# Tuning a minibinder against a peptidylprolyl isomerase

The target is a peptidylprolyl isomerase from Hypocreales.

Target sequence: MGVTKTTHTAGNGAQPSNGDTVTIEYTGYLKDPSKPNNKGDKFDSSVGRGDFVVKIGVGQVIKGWDEGVTKMKVGEKATLDISSDYGYGAKGFPGHIPPNSDLIFDVELKNVKK

Starting binder sequence: DLEEIEREFVRKAAKGLLKLFEDNPNIGEKEVYSHFLMQPPTLNQVKKMIKVVEKEPKSKIREKALKFLYKMKEYLEEDEQ

Folding the sequences together gives this model.
Amino acid sequence: MGVTKTTHTAGNGAQPSNGDTVTIEYTGYLKDPSKPNNKGDKFDSSVGRGDFVVKIGVGQVIKGWDEGVTKMKVGEKATLDISSDYGYGAKGFPGHIPPNSDLIFDVELKNVKK
Amino acid sequence: DLEEIEREFVRKAAKGLLKLFEDNPNIGEKEVYSHFLMQPPTLNQVKKMIKVVEKEPKSKIREKALKFLYKMKEYLEEDEQ
Repeated sequence: MGVTKTTHTAGNGAQPSNGDTVTIEYTGYLKDPSKPNNKGDKFDSSVGRGDFVVKIGVGQVIKGWDEGVTKMKVGEKATLDISSDYGYGAKGFPGHIPPNSDLIFDVELKNVKK
Repeated sequence: DLEEIEREFVRKAAKGLLKLFEDNPNIGEKEVYSHFLMQPPTLNQVKKMIKVVEKEPKSKIREKALKFLYKMKEYLEEDEQ
């Protein structure tokens, strides 16, 4: 349980440490095992809005990101398979994430700033 | 250090909410929630955001932000005794 990272494109740049600022392109889906690649409904994406810039490893994003993204290197493209307890939990998120939702994120780590 | 990171997060989130309402007078509640999807605040952080927003000059924007934050606070409190 937790988060499983599947690497599609290896990175060879810096790996984030806790507290570093990361620049990420992502698309998030509700996990649906009946669909190709377990990708159900898309609930959010940075594509078309500009990259997501955030401090990682310090509890400012869901736990699955804090644990998954800190295992990536700049240049890496990966899929994060996140169990609900590492996501939005039993509550979900009003109007967007149902209770107890497992999540699939496609992510690209574009930059790390210490 | 972590305490300063949290204070900056709270301040940025509170001011971002105010700007969201300022820039989008007819924004619906679901869309306001979407702004917090990737960085969902904790109950304690929502309480701190309320305090930040309460320091703003009185305005329609301030009242919209407070109304939303109290609703989020109530939602987050549902699981407490």

All structures and outcomes here are computed predictions, and none has been confirmed by experiment.

## 1. M38F

Problem: What happens when M38F puts an aromatic ring in place of a methionine in a binder loop?

Solution: The modelled interaction gets far weaker. Met38 nestles among the target's Tyr26, Phe52, Trp65 and Phe105, whereas the mutant cannot be placed reliably on the target. This aromatic pocket probably accepts a flexible chain more readily than a rigid ring. The starting design remains the current lead.

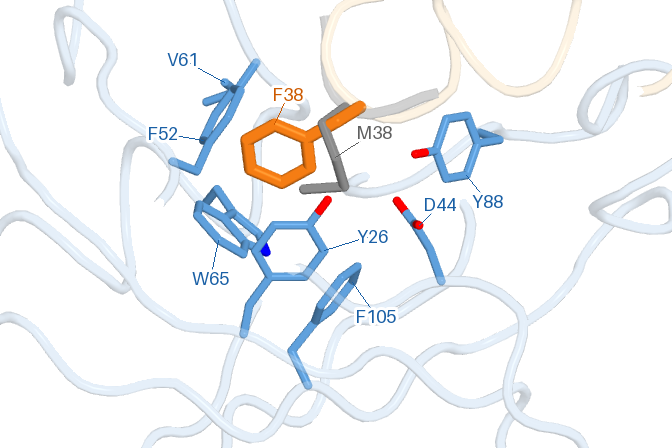
M38F, with the old side chain in gray, the new one in orange and target residues, including Tyr26, Phe52 and Trp65, in blue. The close-ups each come from a single predicted structure, whose polar contacts are dashed; some don't hold up in repeat predictions, and the text doesn't count them.

## 2. K30N

Problem: Does it matter if K30N replaces a lysine in the binder's second helix with a shorter, neutral asparagine?

Solution: The modelled interaction holds steady, and the swap is not kept. Both residues rest against the target's His96 and hydrogen-bond to it through their backbone, which suggests that the positive charge is dispensable.

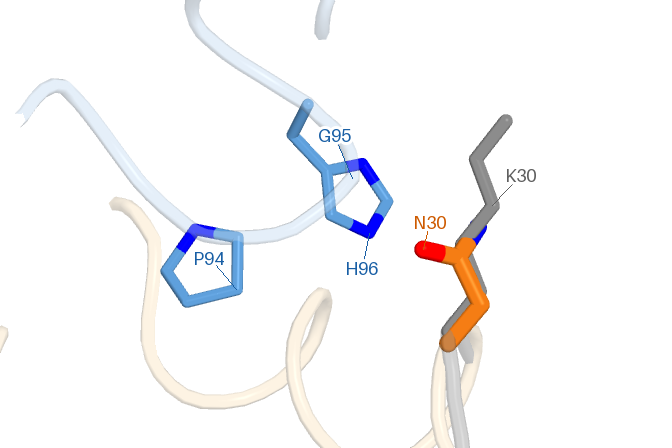
K30N beside the target's Pro94, Gly95 and His96.

## 3. Y75I

Problem: How does the binder fare when Y75I trades a ring in its fourth helix for a branched side chain?

Solution: There is little change in the modelled interaction, so the current lead stands. Tyr75 lies against the target's Lys91 and Pro94 and hydrogen-bonds to the Lys91 backbone, while Ile75 only grazes Pro94. The binder's Asp79 also loses its salt bridge to Lys91, and its Leu76 exchanges a hydrogen bond there for packing. These polar links apparently contribute little overall.

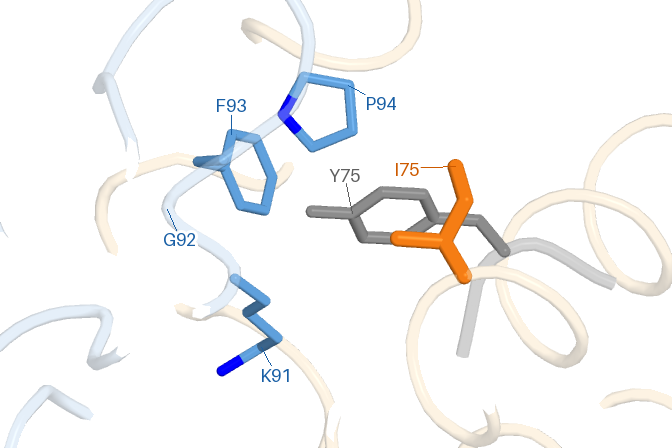
Y75I with the target loop from Lys91 to Pro94.

## 4. M38K

Problem: Lysine is long and flexible like methionine, but charged. What does M38K do in the binder's loop?

Solution: It makes the modelled interaction far weaker, and Met38 stays. Lys38 still touches the target's Tyr26 and Phe52, but loses Trp65 and Phe105 and sits near the positive Arg49. A charged tip likely suits neither the greasy pocket nor that neighbour.

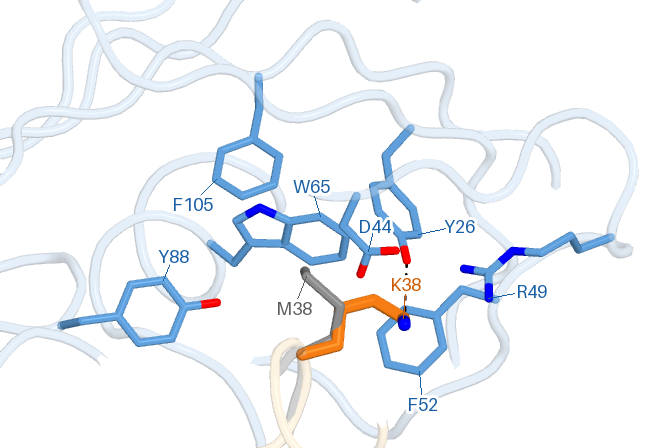
M38K with the target's Tyr26, Arg49, Phe52 and Trp65.

## 5. L37R

Problem: What follows when L37R turns a leucine in the binder's second helix into arginine?

Solution: The modelled interaction weakens, so the swap is dropped. Leu37 fits against the target's Asp44, Tyr88, Phe93, His96 and Ile97. Arg37 keeps the backbone hydrogen bond to Tyr88 but turns toward the target's Tyr26, Arg49 and Phe52. New hydrogen bonds, including those to Tyr26 and the target's Gly50 backbone, seem unable to repay the lost packing and the like charge of Arg49.

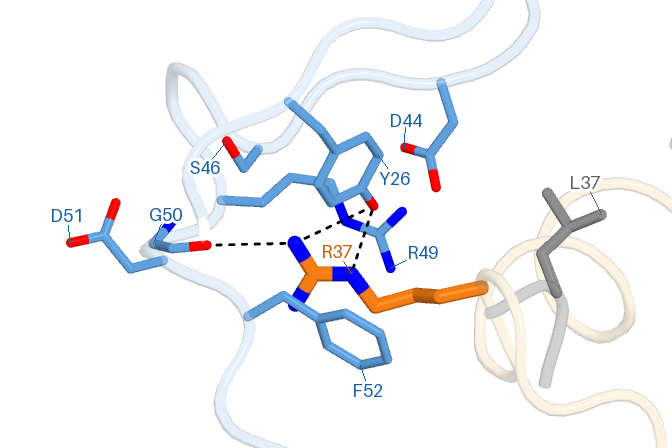
L37R with the target's Tyr26, Arg49, Gly50 and Phe52.

## 6. E77Q

Problem: E77Q removes a negative charge from the binder's fourth helix. What is the effect?

Solution: The modelled interaction is essentially unchanged, and Glu77 is retained. Glutamate and glutamine alike only brush the target's Lys91, so there is little contact to gain or lose.

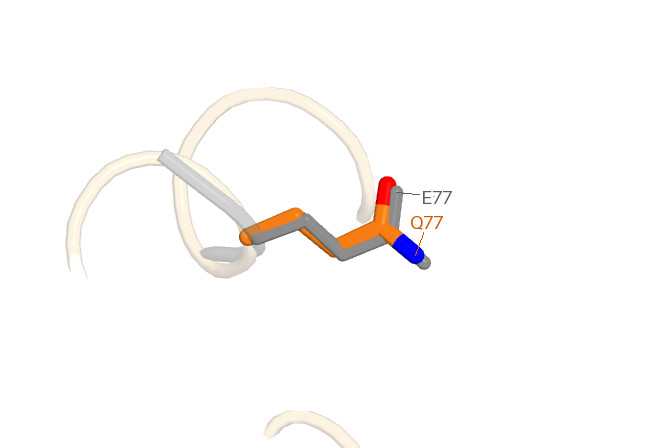
E77Q, with no target residue near enough to be drawn.

## 7. F9Y

Problem: What comes of F9Y, which adds a hydroxyl to a ring in the binder's first helix?

Solution: The modelled interaction gets stronger, and this mutant becomes the current lead. Phe9 leans on the target's Gln60, which Tyr9 hardly touches. However, the binder's Ile5 now packs against Gln60 and its Gln39 hydrogen-bonds to it. The benefit may therefore be indirect, and it comes even though the binder's Leu76 and Asp79 lose their polar links to the target's Lys91.

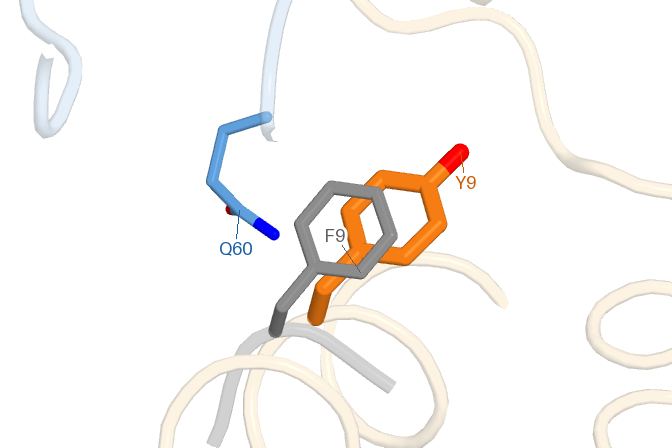
F9Y beside the target's Gln60.

## 8. Y75F

Problem: How does the design respond when Y75F takes the hydroxyl off a ring in the binder's fourth helix?

Solution: A stronger modelled interaction results, so Y75F joins F9Y in the current lead. Tyr75 touches the target's Pro94 and hydrogen-bonds to the backbone of its Lys91. Phe75 packs against both, and the binder's Leu76 regains a backbone hydrogen bond to Lys91. Since isoleucine made no clear difference earlier, a nonpolar ring may fit here in a way that greasiness alone does not provide.

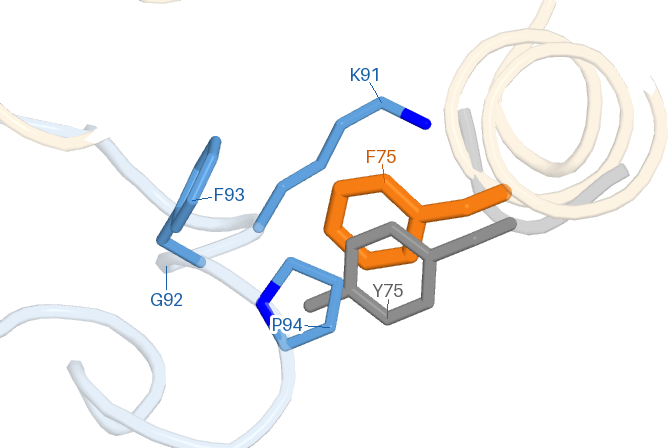
Y75F with the target's Lys91, Gly92, Phe93 and Pro94.

## 9. E31T

Problem: What changes when E31T puts a small, neutral threonine in the binder's second helix?

Solution: The modelled interaction stays about the same, and the swap is not carried forward. Neither residue makes a lasting contact with the target, which probably explains the indifference.

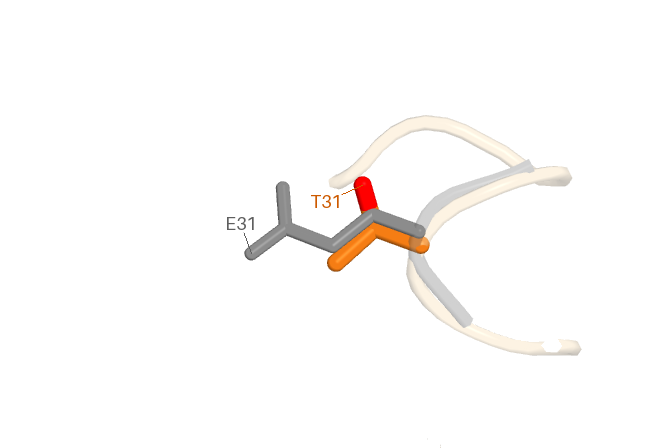
E31T, with no target residue close enough to show.

## 10. Y33V

Problem: Y33V exchanges a tyrosine in the binder's second helix for valine. How does this mutant do?

Solution: Its modelled interaction is far weaker, so Tyr33 stays. The tyrosine lies against the target's Phe93 and Pro94. Valine keeps Phe93 and picks up the target's His96, but loses Pro94. Aromatic faces pack well on proline rings, and a short, branched side chain is probably a poor substitute.

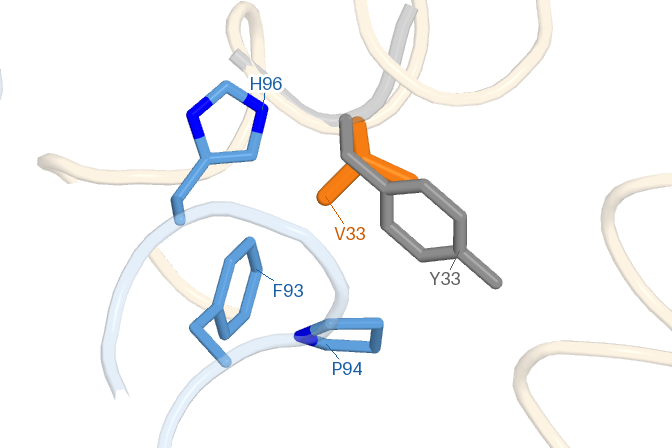
Y33V with the target's Phe93, Pro94 and His96.

## 11. M38V

Problem: What if M38V keeps this binder loop position nonpolar but makes it shorter and branched?

Solution: The modelled interaction weakens sharply, leaving the current lead in place. Val38 touches the target's Tyr26, Phe52 and Trp65 but misses Phe105, and the binder's Gln39 loses its hydrogen bond to the target's Gln60. Together with the phenylalanine and lysine mutants, this suggests that the pocket needs reach, flexibility and a neutral tip all at once.

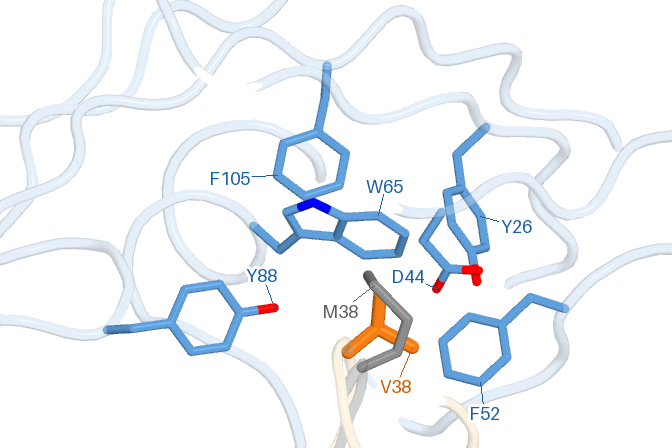
M38V with the target's Tyr26, Phe52, Trp65 and Phe105.

## 12. I27P

Problem: What is the result of I27P, which places proline in the loop before the binder's second helix?

Solution: The modelled interaction strengthens, and the current lead now carries I27P alongside F9Y and Y75F. Neither residue has a steady contact with the target. Elsewhere, the binder's Ile5 gains the target's Val58, while its Leu37 loses the target's Ile97 and its Gln39 loses the hydrogen bond to Gln60. These contacts do not explain the gain, though proline might help by stiffening the loop.

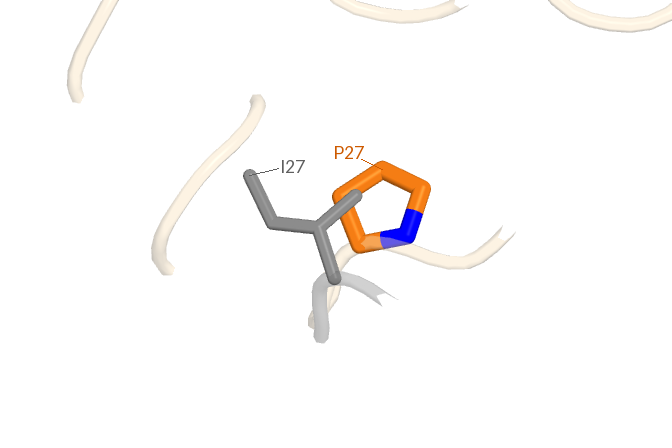
I27P, with no target residue within drawing range.

## 13. Y33I

Problem: Isoleucine is one carbon larger than valine. How does Y33I fare in the binder's second helix?

Solution: The modelled interaction becomes much weaker, and the swap is discarded. Ile33 keeps both of the tyrosine's target partners, Phe93 and Pro94, and adds His96, while the binder's Lys30 loses touch with the target's Gly95. Merely reaching Pro94 thus seems insufficient. Both replacements lack a flat ring and branch close to the backbone, which helices tend to disfavor.

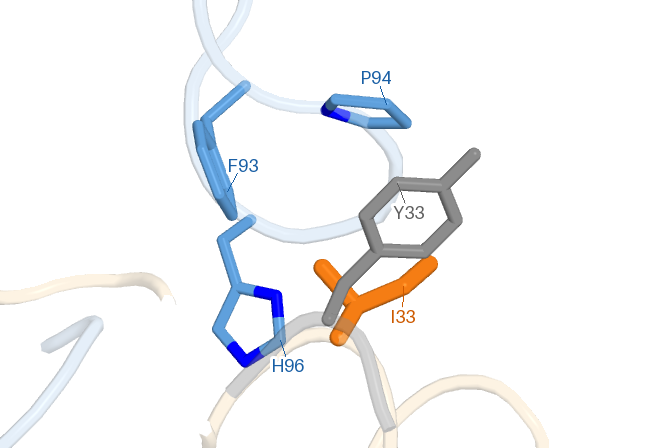
Y33I beside the target's Phe93, Pro94 and His96.

## 14. L37K

Problem: What does a flexible, positive side chain do when L37K brings it into the binder's second helix?

Solution: This mutant has a far weaker modelled interaction, so Leu37 stays. Lys37 forms a salt bridge with the target's Asp44 and hydrogen-bonds to its His96 and Phe43 backbone. It keeps leucine's backbone hydrogen bond to the target's Tyr88 but no longer packs against that residue. As with arginine, new polar bonds probably cannot offset replacing a nonpolar group in a largely aromatic site.

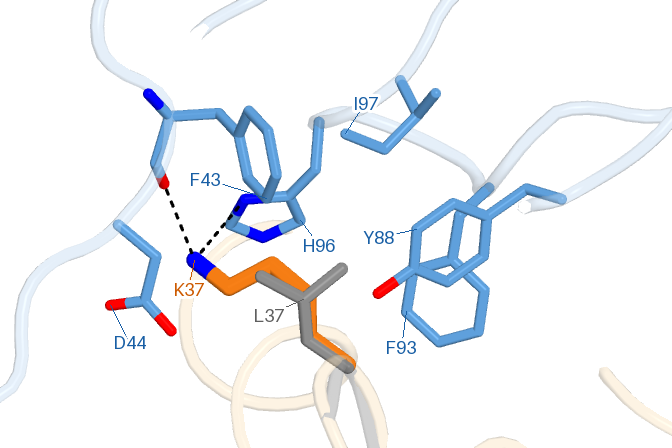
L37K with the target's Phe43, Asp44, Tyr88 and His96.

## 15. L76D

Problem: L76D adds a negative charge to the binder's fourth helix. What follows?

Solution: The modelled interaction gets weaker, and the current lead is unchanged. Leu76 only skims the target's Lys91, whereas Asp76 forms a salt bridge with it, as does the binder's Asp79. The added contacts do not account for the decline. Exposed salt bridges are often worth little, and aspartate may support the helix less well than leucine.

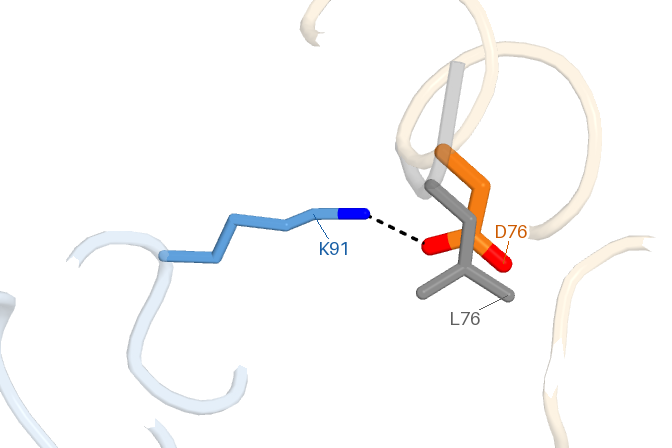
L76D beside the target's Lys91.

## 16. Y9F

Problem: With Phe75 and Pro27 now in the binder, what happens if Y9F restores the original ring in its first helix?

Solution: The reversal weakens the modelled interaction, so Tyr9 is kept. Phe9 settles against the target's Gln60, which Tyr9 scarcely meets, but the binder's Ile5 loses the target's Val58 and Gln60, and its Pro40 loses the target's Tyr88. This supports the idea that tyrosine helps through the placement of other residues.

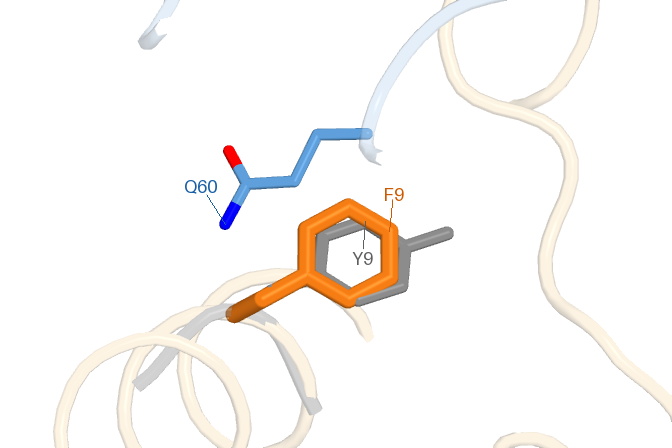
Y9F beside the target's Gln60.

## 17. F36V

Problem: How does the design respond when F36V replaces a ring in the binder's second helix with valine?

Solution: The modelled interaction gets far weaker, and Phe36 stays. Both residues touch the target's Phe93, and the only contact lost is between the binder's Ile5 and the target's Val58. That hardly explains so large a drop, but the ring may cover Phe93 more fully or brace the binder's own fold.

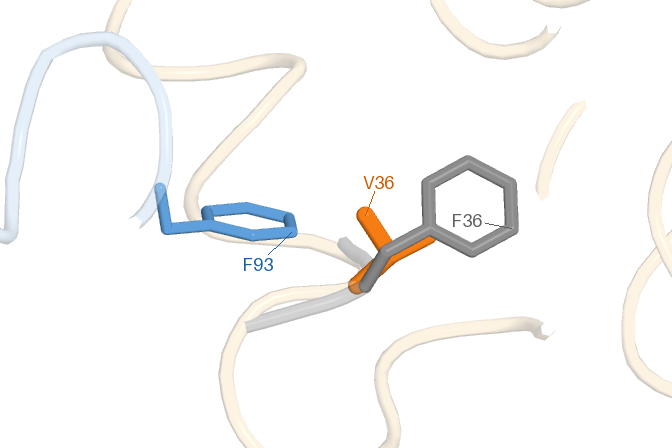
F36V beside the target's Phe93.

## What this target wants from a binder

The best design carries F9Y, I27P and Y75F. Its modelled interaction is far stronger than that of the starting design, and its interface is predicted with confidence.

Final binder sequence: DLEEIEREYVRKAAKGLLKLFEDNPNPGEKEVYSHFLMQPPTLNQVKKMIKVVEKEPKSKIREKALKFLYKMKEFLEEDEQ

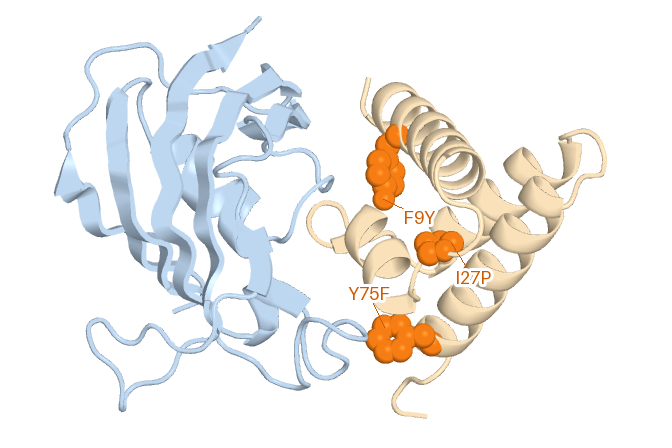
The whole final complex, with the target in pale blue, the binder in pale orange and the side chains that differ from the start as orange spheres.

The predictions favor a nonpolar centre. Binder position 38 calls for a long, flexible, uncharged side chain such as methionine, which reaches the target's Tyr26, Phe52, Trp65 and Phe105. At position 37, leucine suits the site formed by the target's Asp44, Tyr88, Phe93 and His96.

Along the target loop from Lys91 to Pro94, they favor aromatic rings: the binder's Tyr33, Phe36 and Phe75. The binder's Tyr9 and Pro27 also help, apparently indirectly, while positions 30, 31 and 77 tolerate the neutral, polar swaps tried.

The predictions argue against positive charge at binder positions 37 and 38, phenylalanine or valine at 38, small branched side chains at 33 and 36, and aspartate at 76. Above all, they discourage giving up well-fitted nonpolar packing for extra salt bridges or hydrogen bonds.